A tyrosine on a loop of the target, a DUF3969 family protein from Rodentolepis nana, sat at the heart of the site, enclosed by both chains of an antibody Fv.

Target sequence: MEKTIITEDNGVVLLKDEHLIHFSLFQFYPNITEDPFVMDTVSKASMLALCEWIDYRDINRMINRVGEFEKDFLDAHRSEFADLMDAAETLGFQAFLDVYNSLL

Starting Fv: VH: QVQLVQSGAELKKPGASVKLSCKASGYTFTNLPLSWVKQATGQGLEWIGEILHFNSQIYYNEKFKGRATLTADKSTSTAYMELRSLRSEDSAVYFCARIDLVEENVIWGTGTTVTVSS VL: DIQMTQSPSSLSASVGDRVTITCKASDHIGIYLAWYQQKPGQAPRLLISGASNLVTGVPSRFSGSGTGKDYTLTISSLQPEDFATYYCQQYYEFPKTFGGGTKVEIK

Structure prediction before any mutation:
Amino acid sequence: MEKTIITEDNGVVLLKDEHLIHFSLFQFYPNITEDPFVMDTVSKASMLALCEWIDYRDINRMINRVGEFEKDFLDAHRSEFADLMDAAETLGFQAFLDVYNSLL
Amino acid sequence: QVQLVQSGAELKKPGASVKLSCKASGYTFTNLPLSWVKQATGQGLEWIGEILHFNSQIYYNEKFKGRATLTADKSTSTAYMELRSLRSEDSAVYFCARIDLVEENVIWGTGTTVTVSS
Amino acid sequence: DIQMTQSPSSLSASVGDRVTITCKASDHIGIYLAWYQQKPGQAPRLLISGASNLVTGVPSRFSGSGTGKDYTLTISSLQPEDFATYYCQQYYEFPKTFGGGTKVEIK
Repeated sequence: MEKTIITEDNGVVLLKDEHLIHFSLFQFYPNITEDPFVMDTVSKASMLALCEWIDYRDINRMINRVGEFEKDFLDAHRSEFADLMDAAETLGFQAFLDVYNSLL
Repeated sequence: QVQLVQSGAELKKPGASVKLSCKASGYTFTNLPLSWVKQATGQGLEWIGEILHFNSQIYYNEKFKGRATLTADKSTSTAYMELRSLRSEDSAVYFCARIDLVEENVIWGTGTTVTVSS
Repeated sequence: DIQMTQSPSSLSASVGDRVTITCKASDHIGIYLAWYQQKPGQAPRLLISGASNLVTGVPSRFSGSGTGKDYTLTISSLQPEDFATYYCQQYYEFPKTFGGGTKVEIK
């Protein structure tokens, strides 16, 4: 399953199943996740950064470097991290919030 | 922790309107989806409608559409439900409920009793 | 609208009993079913979402199963605090709809 997201800045992001399973929003609102799905409160940059986090965290966990990745990700996105935390909350991205609520 | 504090009991005559409030209390200002649910005495639960903050949509049960209006004020962390043209069958406890997408839970308000009698 | 038919409407049981409550949807709702517990004078409490996902803090004696149209809530060993009314709710589509409730009473 894939979902096309129209972001607050009129960007287009394609979410795949491997991303969607991390976002509880789509589990609690299955019928409003029609294609394309408009999100008035999340930027394209935020969506892409969260997808990047999903994609690379599992790889870094497999090589026992997840802690380093998590810190490096925070450092790389520090100026916009508040926006990422808000986006994660809106999407219901518990794994991301659990990591960074403990670090911040 | 977030709590949902609802306004006090209301006694109304048929044909009047009522506006109920639901205030989020606690340290976290979240703009999570918020719904309203009716429970008449000795009856089950009935979904009235829901505000979806992430796309600015408000969805109503058709049974209440045209009589119910849902609004929210982010500056005061307060949601409102106005129900117009009250009837005796509108006598009920009205709950607000907030979906916590992160914890995958639902936080319920304390409920407001509305009594409609002539 | 999707109607939720819940059975039984009431039951009497003793502490330690296994209790089973069923809920049937009028159309397919997949896994998008919740179970709530409500005690007199209180707001409902979510027990289970996604048909089988136990909410954090809910005792493990509660379990849910089902997909499609037919769903079951099970309490494996009834405790004194479990005497309440239980509701299923579908959230597959709007309007969200509840079952009529099952009152679990002390025998």

All structures and binding effects described here came from computational prediction, and none was measured at the bench. Binder residues are marked HC (heavy chain) or LC (light chain) and numbered sequentially along each chain; unmarked residues belong to the target.

At the start, that tyrosine, Tyr29, hydrogen-bonded to HC Glu50 and lay among HC Pro33, HC Leu52, HC Ile99 and LC Phe94. Its helical neighbour, Phe28, rested between CDR-H3 and the light chain.

Trial 1 changed HC leucine 32 to asparagine and HC proline 33 to phenylalanine in CDR-H1. The leucine had no lasting target contact, while the proline lay against Tyr29. The variant ranked lower than the starting design. The phenylalanine reached both Leu25 and Tyr29, but HC Glu104 lost Ser24, so the added bulk may have disturbed the fit nearby.

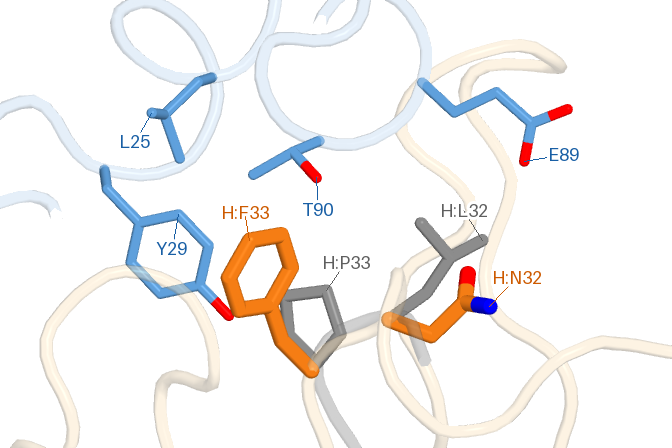
HC leucine 32 to asparagine and proline 33 to phenylalanine, with old side chains gray, new ones orange, and target Leu25, Tyr29, Glu89 and Thr90 blue. These views use one predicted model apiece and draw its polar contacts as dashes; the text counts only contacts that most of the models share.

Trial 2 mutated LC phenylalanine 94 to leucine and LC lysine 96 to phenylalanine in CDR-L3. The original phenylalanine contacted Tyr29 and Ile32, and the lysine grazed Tyr29. Binding was predicted to be far worse, and the complex could not be modelled reliably. Moving the aromatic ring may have spoiled one wall around Tyr29.

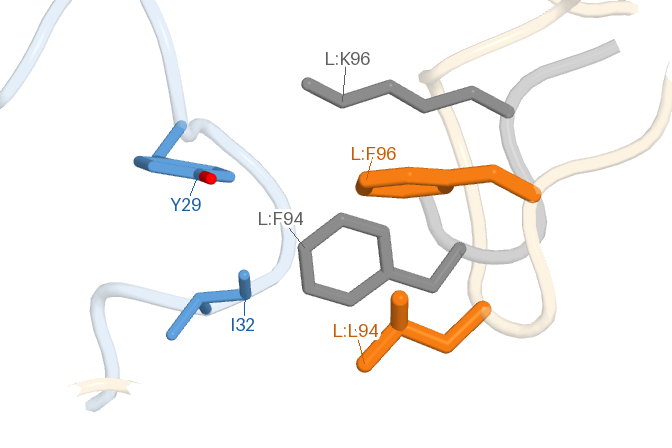
LC phenylalanine 94 to leucine and lysine 96 to phenylalanine, beside target Tyr29 and Ile32.

Trial 3 altered two partners of Tyr29, taking HC proline 33 to serine and the hydrogen-bonding HC glutamate 50, in CDR-H2, to asparagine. The predicted effect was strongly negative. Both replacements only brushed Tyr29, the hydrogen bond disappeared and the pose shifted. These small polar groups probably could not hold the ring in place.

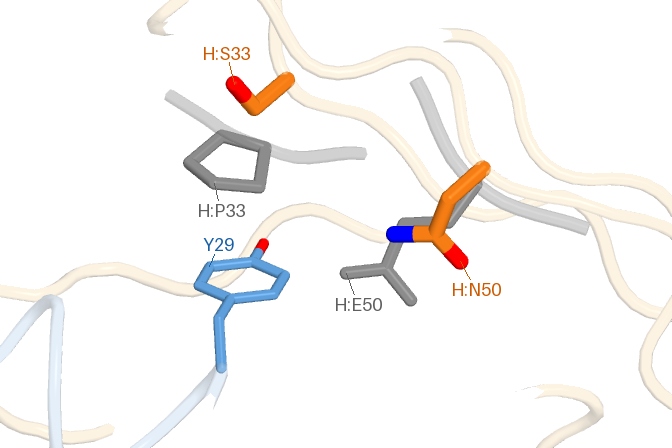
HC proline 33 to serine and glutamate 50 to asparagine, around target Tyr29.

Trial 4 converted LC tyrosine 91 to asparagine and LC tyrosine 92 to leucine in CDR-L3. The first rested on Phe28, and the second skimmed Pro30 and Asn31. The pair underperformed badly in silico. The asparagine scarcely reached Phe28, and neighbouring contacts with Gln27 and Tyr29 vanished, suggesting that Phe28 needed a broad partner surface.

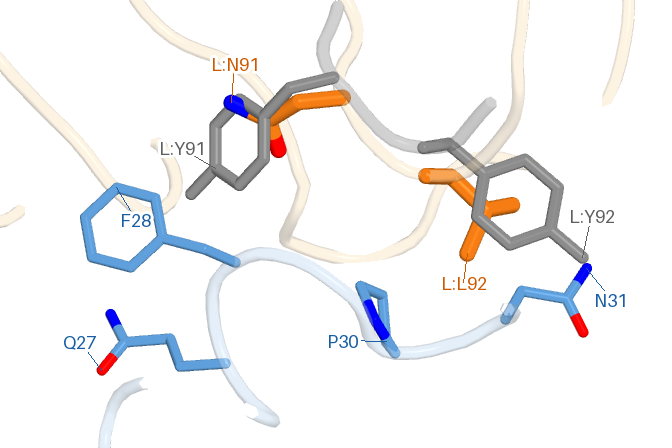
LC tyrosine 91 to asparagine and tyrosine 92 to leucine, with target Gln27, Phe28, Pro30 and Asn31.

Trial 5 took HC asparagine 31 to histidine in CDR-H1 and HC serine 56 to lysine in CDR-H2. The asparagine had no stable partner, and the serine just reached Asp40. This design ranked higher and became the incumbent. The histidine stayed free, while the lysine settled against Asp40, plausibly helped by its length and opposite charge. Backbone hydrogen bonds also appeared from HC Val102 to Gln94 and from LC Tyr91 to Asn31. Neither mutation was tested alone.

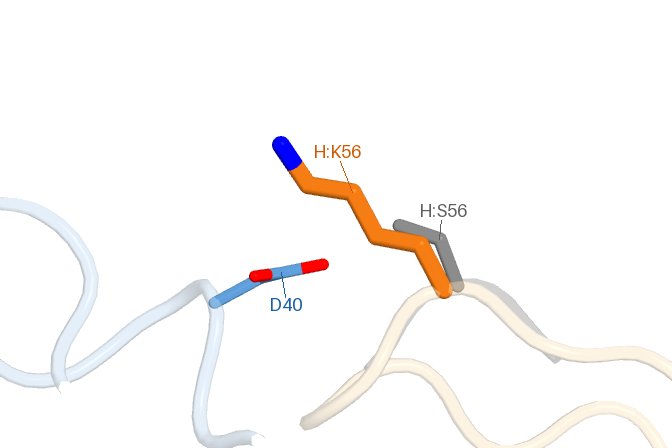
HC serine 56 to lysine, next to target Asp40.

Trial 6 changed HC glutamate 104 to arginine in CDR-H3 and LC serine 49 to glycine in the framework. Both old residues touched Phe28, and the glutamate also met Ser24. The ranking was essentially unchanged, so the incumbent stayed. Arginine kept Phe28 and hydrogen-bonded to Gln27, perhaps offsetting the contact that glycine gave up.

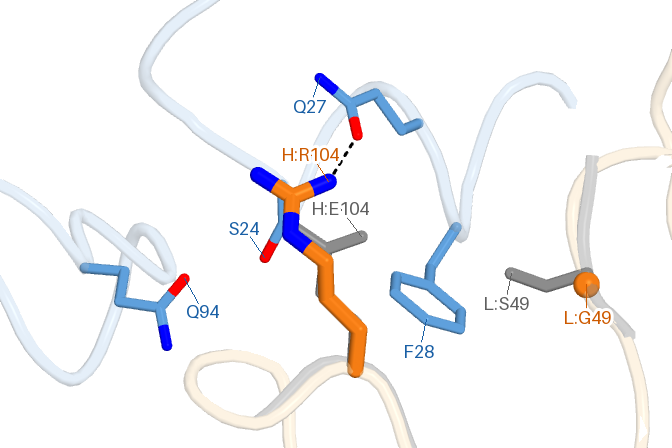
HC glutamate 104 to arginine and LC serine 49 to glycine, with target Ser24, Gln27, Phe28 and Gln94.

Trial 7 revisited those Phe28 neighbours, mutating HC glutamate 104 to tyrosine and LC serine 49 to aspartate. It ranked far lower. Tyrosine retained Ser24 and Phe28, whereas aspartate hardly met Phe28. A carboxylate beside that nonpolar ring may have been costly, although crowding by the tyrosine was also possible.

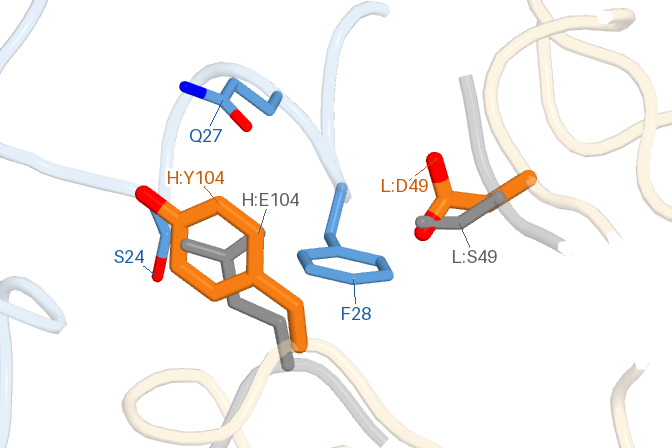
HC glutamate 104 to tyrosine and LC serine 49 to aspartate, with target Ser24, Gln27 and Phe28.

Trial 8 switched LC tyrosine 32 to phenylalanine in CDR-L1 and LC phenylalanine 94 to lysine. In the incumbent, the former contacted Pro30 and the latter Asn31 and Ile32. The variant was predicted to bind much worse. No dependable pose emerged, possibly because a charge had replaced a ring beside hydrophobic Ile32.

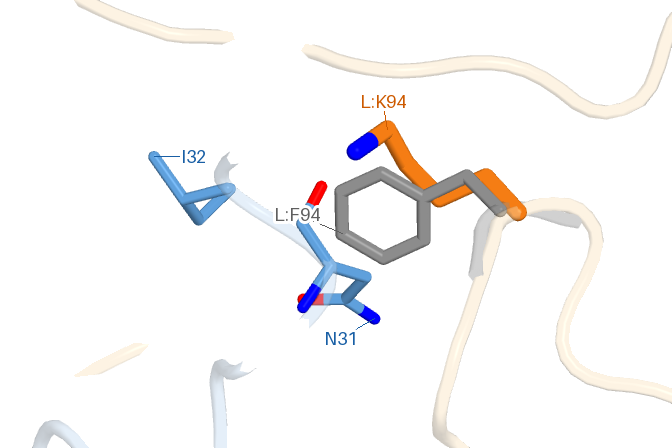
LC phenylalanine 94 to lysine, overlaid on the incumbent's pose, with target Asn31 and Ile32.

Trial 9 combined HC proline 33 to phenylalanine with HC asparagine 55 to proline. The original proline met Tyr29, and the asparagine lightly touched Ile32, Glu34, Val38 and Asp40. The predicted effect was large and negative. The new ring again reached Leu25 and Tyr29, but HC Phe54 lost both, along with Phe37. The rings may have competed for space, or the new proline may have distorted CDR-H2.

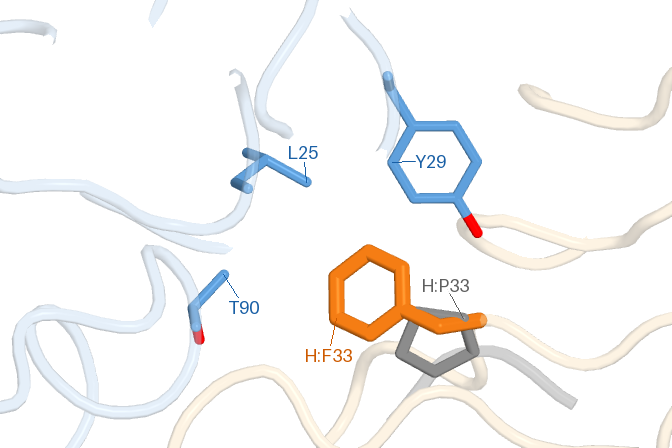
HC proline 33 to phenylalanine, with target Leu25, Tyr29 and Thr90.

Trial 10 mutated HC glutamate 50 to phenylalanine and HC valine 102 to threonine. The glutamate hydrogen-bonded to Tyr29, while the CDR-H3 valine lay against Gln94 and Leu97. The design ranked far below the incumbent and could not be placed with confidence. Losing the hydrogen bond to Tyr29 or adding polarity near Leu97 could each have contributed.

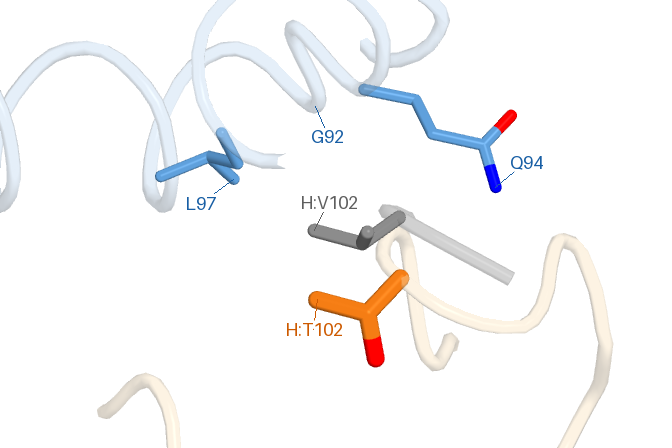
HC valine 102 to threonine, overlaid on the incumbent's pose, with target Gly92, Gln94 and Leu97.

Trial 11 changed HC leucine 52 and HC asparagine 55 to aspartate in CDR-H2. The leucine covered Tyr29 and Ile32, and the asparagine skirted the loop bearing Glu34 and Asp40. Predicted binding was far worse, with no trustworthy pose. Two extra negative charges probably suited neither the hydrophobic patch nor its acidic rim.

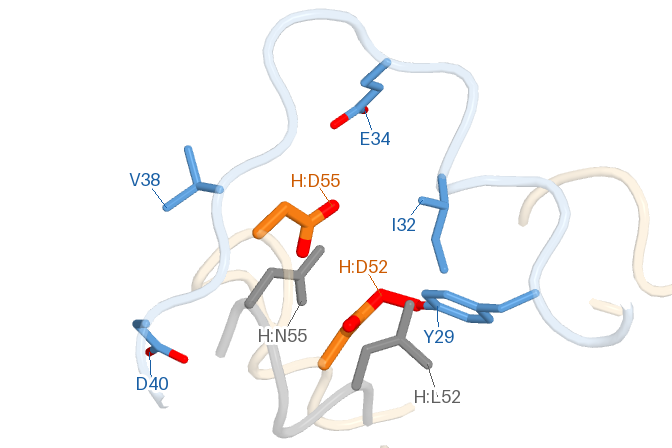
HC leucine 52 and asparagine 55 to aspartate, with target Tyr29, Ile32, Glu34, Val38 and Asp40.

Trial 12 took HC tyrosine 59 to phenylalanine in CDR-H2 and LC phenylalanine 94 to tyrosine. Both contacted Ile32, and the LC residue also met Asn31. The variant underperformed in silico. Neither new ring held Ile32, and the backbone hydrogen bonds to Gln94 and Asn31 were lost. This corner seemed sensitive even to the placement of a hydroxyl.

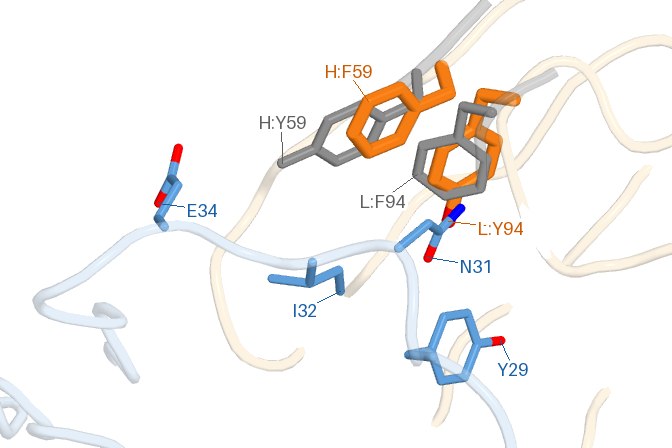
HC tyrosine 59 to phenylalanine and LC phenylalanine 94 to tyrosine, with target Tyr29, Asn31, Ile32 and Glu34.

Trial 13 converted HC tyrosine 59 to leucine and LC tyrosine 92 to valine. The first leaned on Ile32, and the second grazed Pro30 and Asn31. The result ranked lower. Valine kept those faint contacts, but leucine lost Ile32 and the same backbone hydrogen bonds disappeared. HC Tyr59 may have helped to seat the whole Fv.

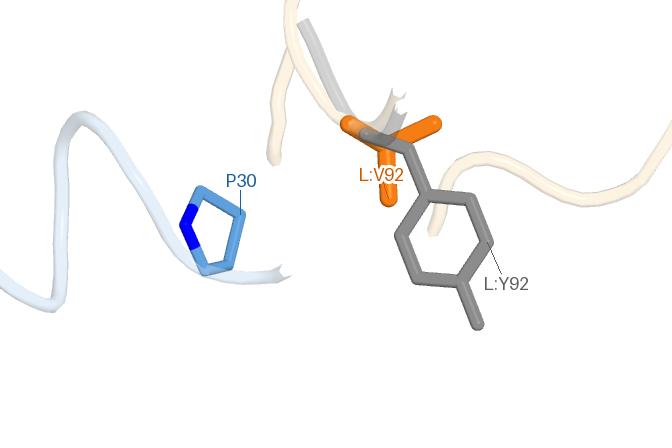
LC tyrosine 92 to valine, near target Pro30.

Trial 14 paired HC leucine 32 to asparagine with HC leucine 52 to valine. Only the latter leucine had steady partners, Tyr29 and Ile32. The pair outperformed the incumbent in silico and replaced it. Valine preserved both contacts, and asparagine made none. HC His31 now hydrogen-bonded to Asp86 and met Glu89, although HC Ile99 lost Tyr29. CDR-H1 may have settled closer to the acidic helix, through either mutation or both.

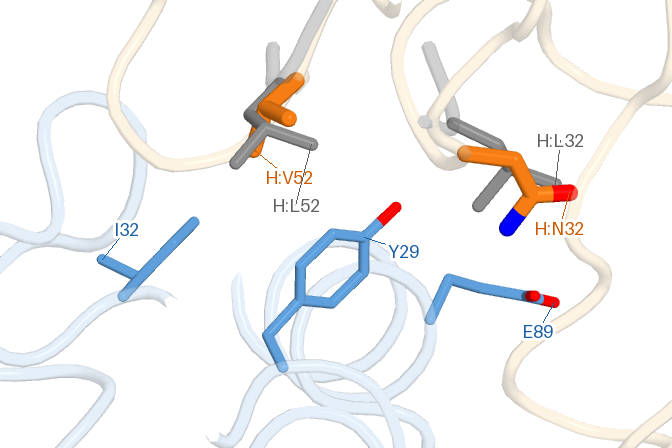
HC leucine 32 to asparagine and leucine 52 to valine, with target Tyr29, Ile32 and Glu89.

Trial 15 mutated HC histidine 53 to tyrosine in CDR-H2 and LC glycine 30 to aspartate in CDR-L1. The histidine lay against Thr90 and hydrogen-bonded to its backbone; the glycine had no regular partner. The predicted effect was positive, and both mutations were carried forward. Tyrosine merely brushed Thr41, and aspartate remained unengaged. HC Asn55 gained Val38 and LC Tyr91 gained Pro30, while HC Val52 lost Tyr29 and Ile32. These contacts did not clearly explain the improvement.

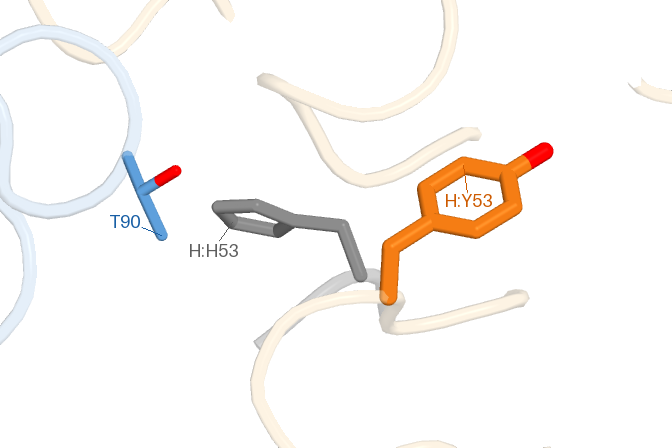
HC histidine 53 to tyrosine, beside target Thr90.

Trial 16 changed HC tyrosine 53 to isoleucine and LC glutamate 93, in CDR-L3, to leucine. They had made glancing contact with Thr41 and Asn31, respectively. The variant ranked much lower. Leucine pressed against Asn31, but HC Phe54 lost Tyr29, Ile32 and its backbone hydrogen bond with Asp40. The adjacent beta-branched isoleucine may have reshaped CDR-H2.

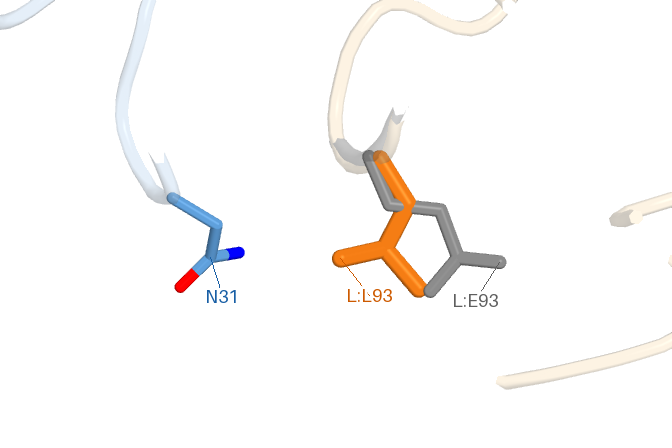
LC glutamate 93 to leucine near target Asn31, with the old binder overlaid on the new pose.

The best design was the incumbent from trial 15, which ranked far higher than the start. It carried HC His31, HC Asn32, HC Val52, HC Tyr53, HC Lys56 and LC Asp30.

Final Fv: VH: QVQLVQSGAELKKPGASVKLSCKASGYTFTHNPLSWVKQATGQGLEWIGEIVYFNKQIYYNEKFKGRATLTADKSTSTAYMELRSLRSEDSAVYFCARIDLVEENVIWGTGTTVTVSS VL: DIQMTQSPSSLSASVGDRVTITCKASDHIDIYLAWYQQKPGQAPRLLISGASNLVTGVPSRFSGSGTGKDYTLTISSLQPEDFATYYCQQYYEFPKTFGGGTKVEIK

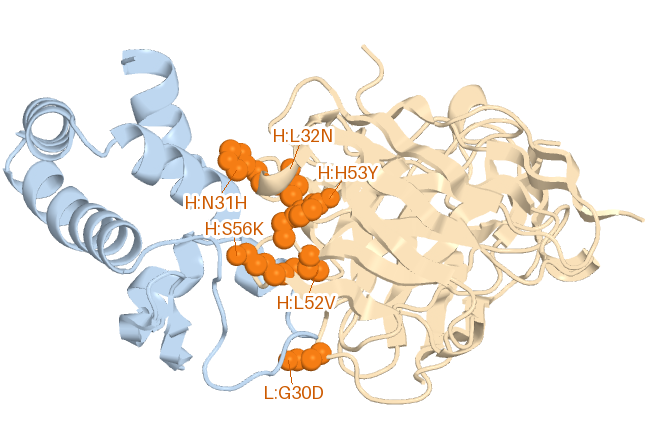
The final complex, with the target pale blue, the binder pale orange and side chains that differ from the start as orange spheres.

Overall, the predictions favored a close, largely nonpolar enclosure of Phe28, Tyr29 and Ile32. That meant compact HC Pro33 and hydrogen-bonding HC Glu50 at Tyr29, aromatic LC Tyr91 and aliphatic HC Ile99 and HC Leu101 at Phe28, and the rings of HC Tyr59 and LC Phe94 at Ile32. HC Phe54 spanned the hydrophobic patch while its backbone bonded to Asp40, and HC Val102 covered Leu97. At the acidic rim, the favored designs placed HC Lys56 by Asp40 and HC His31 by Asp86 and Glu89.

The predictions tolerated valine at HC 52, and arginine at HC 104 alongside glycine at LC 49. They disfavored designs that added aspartates at HC 52 and 55 or at LC 49, replaced HC Pro33, HC Glu50 or the enclosing aromatic residues, or gained peripheral contacts while loosening HC Phe54. Because every trial changed two residues, each single-position preference remained an inference.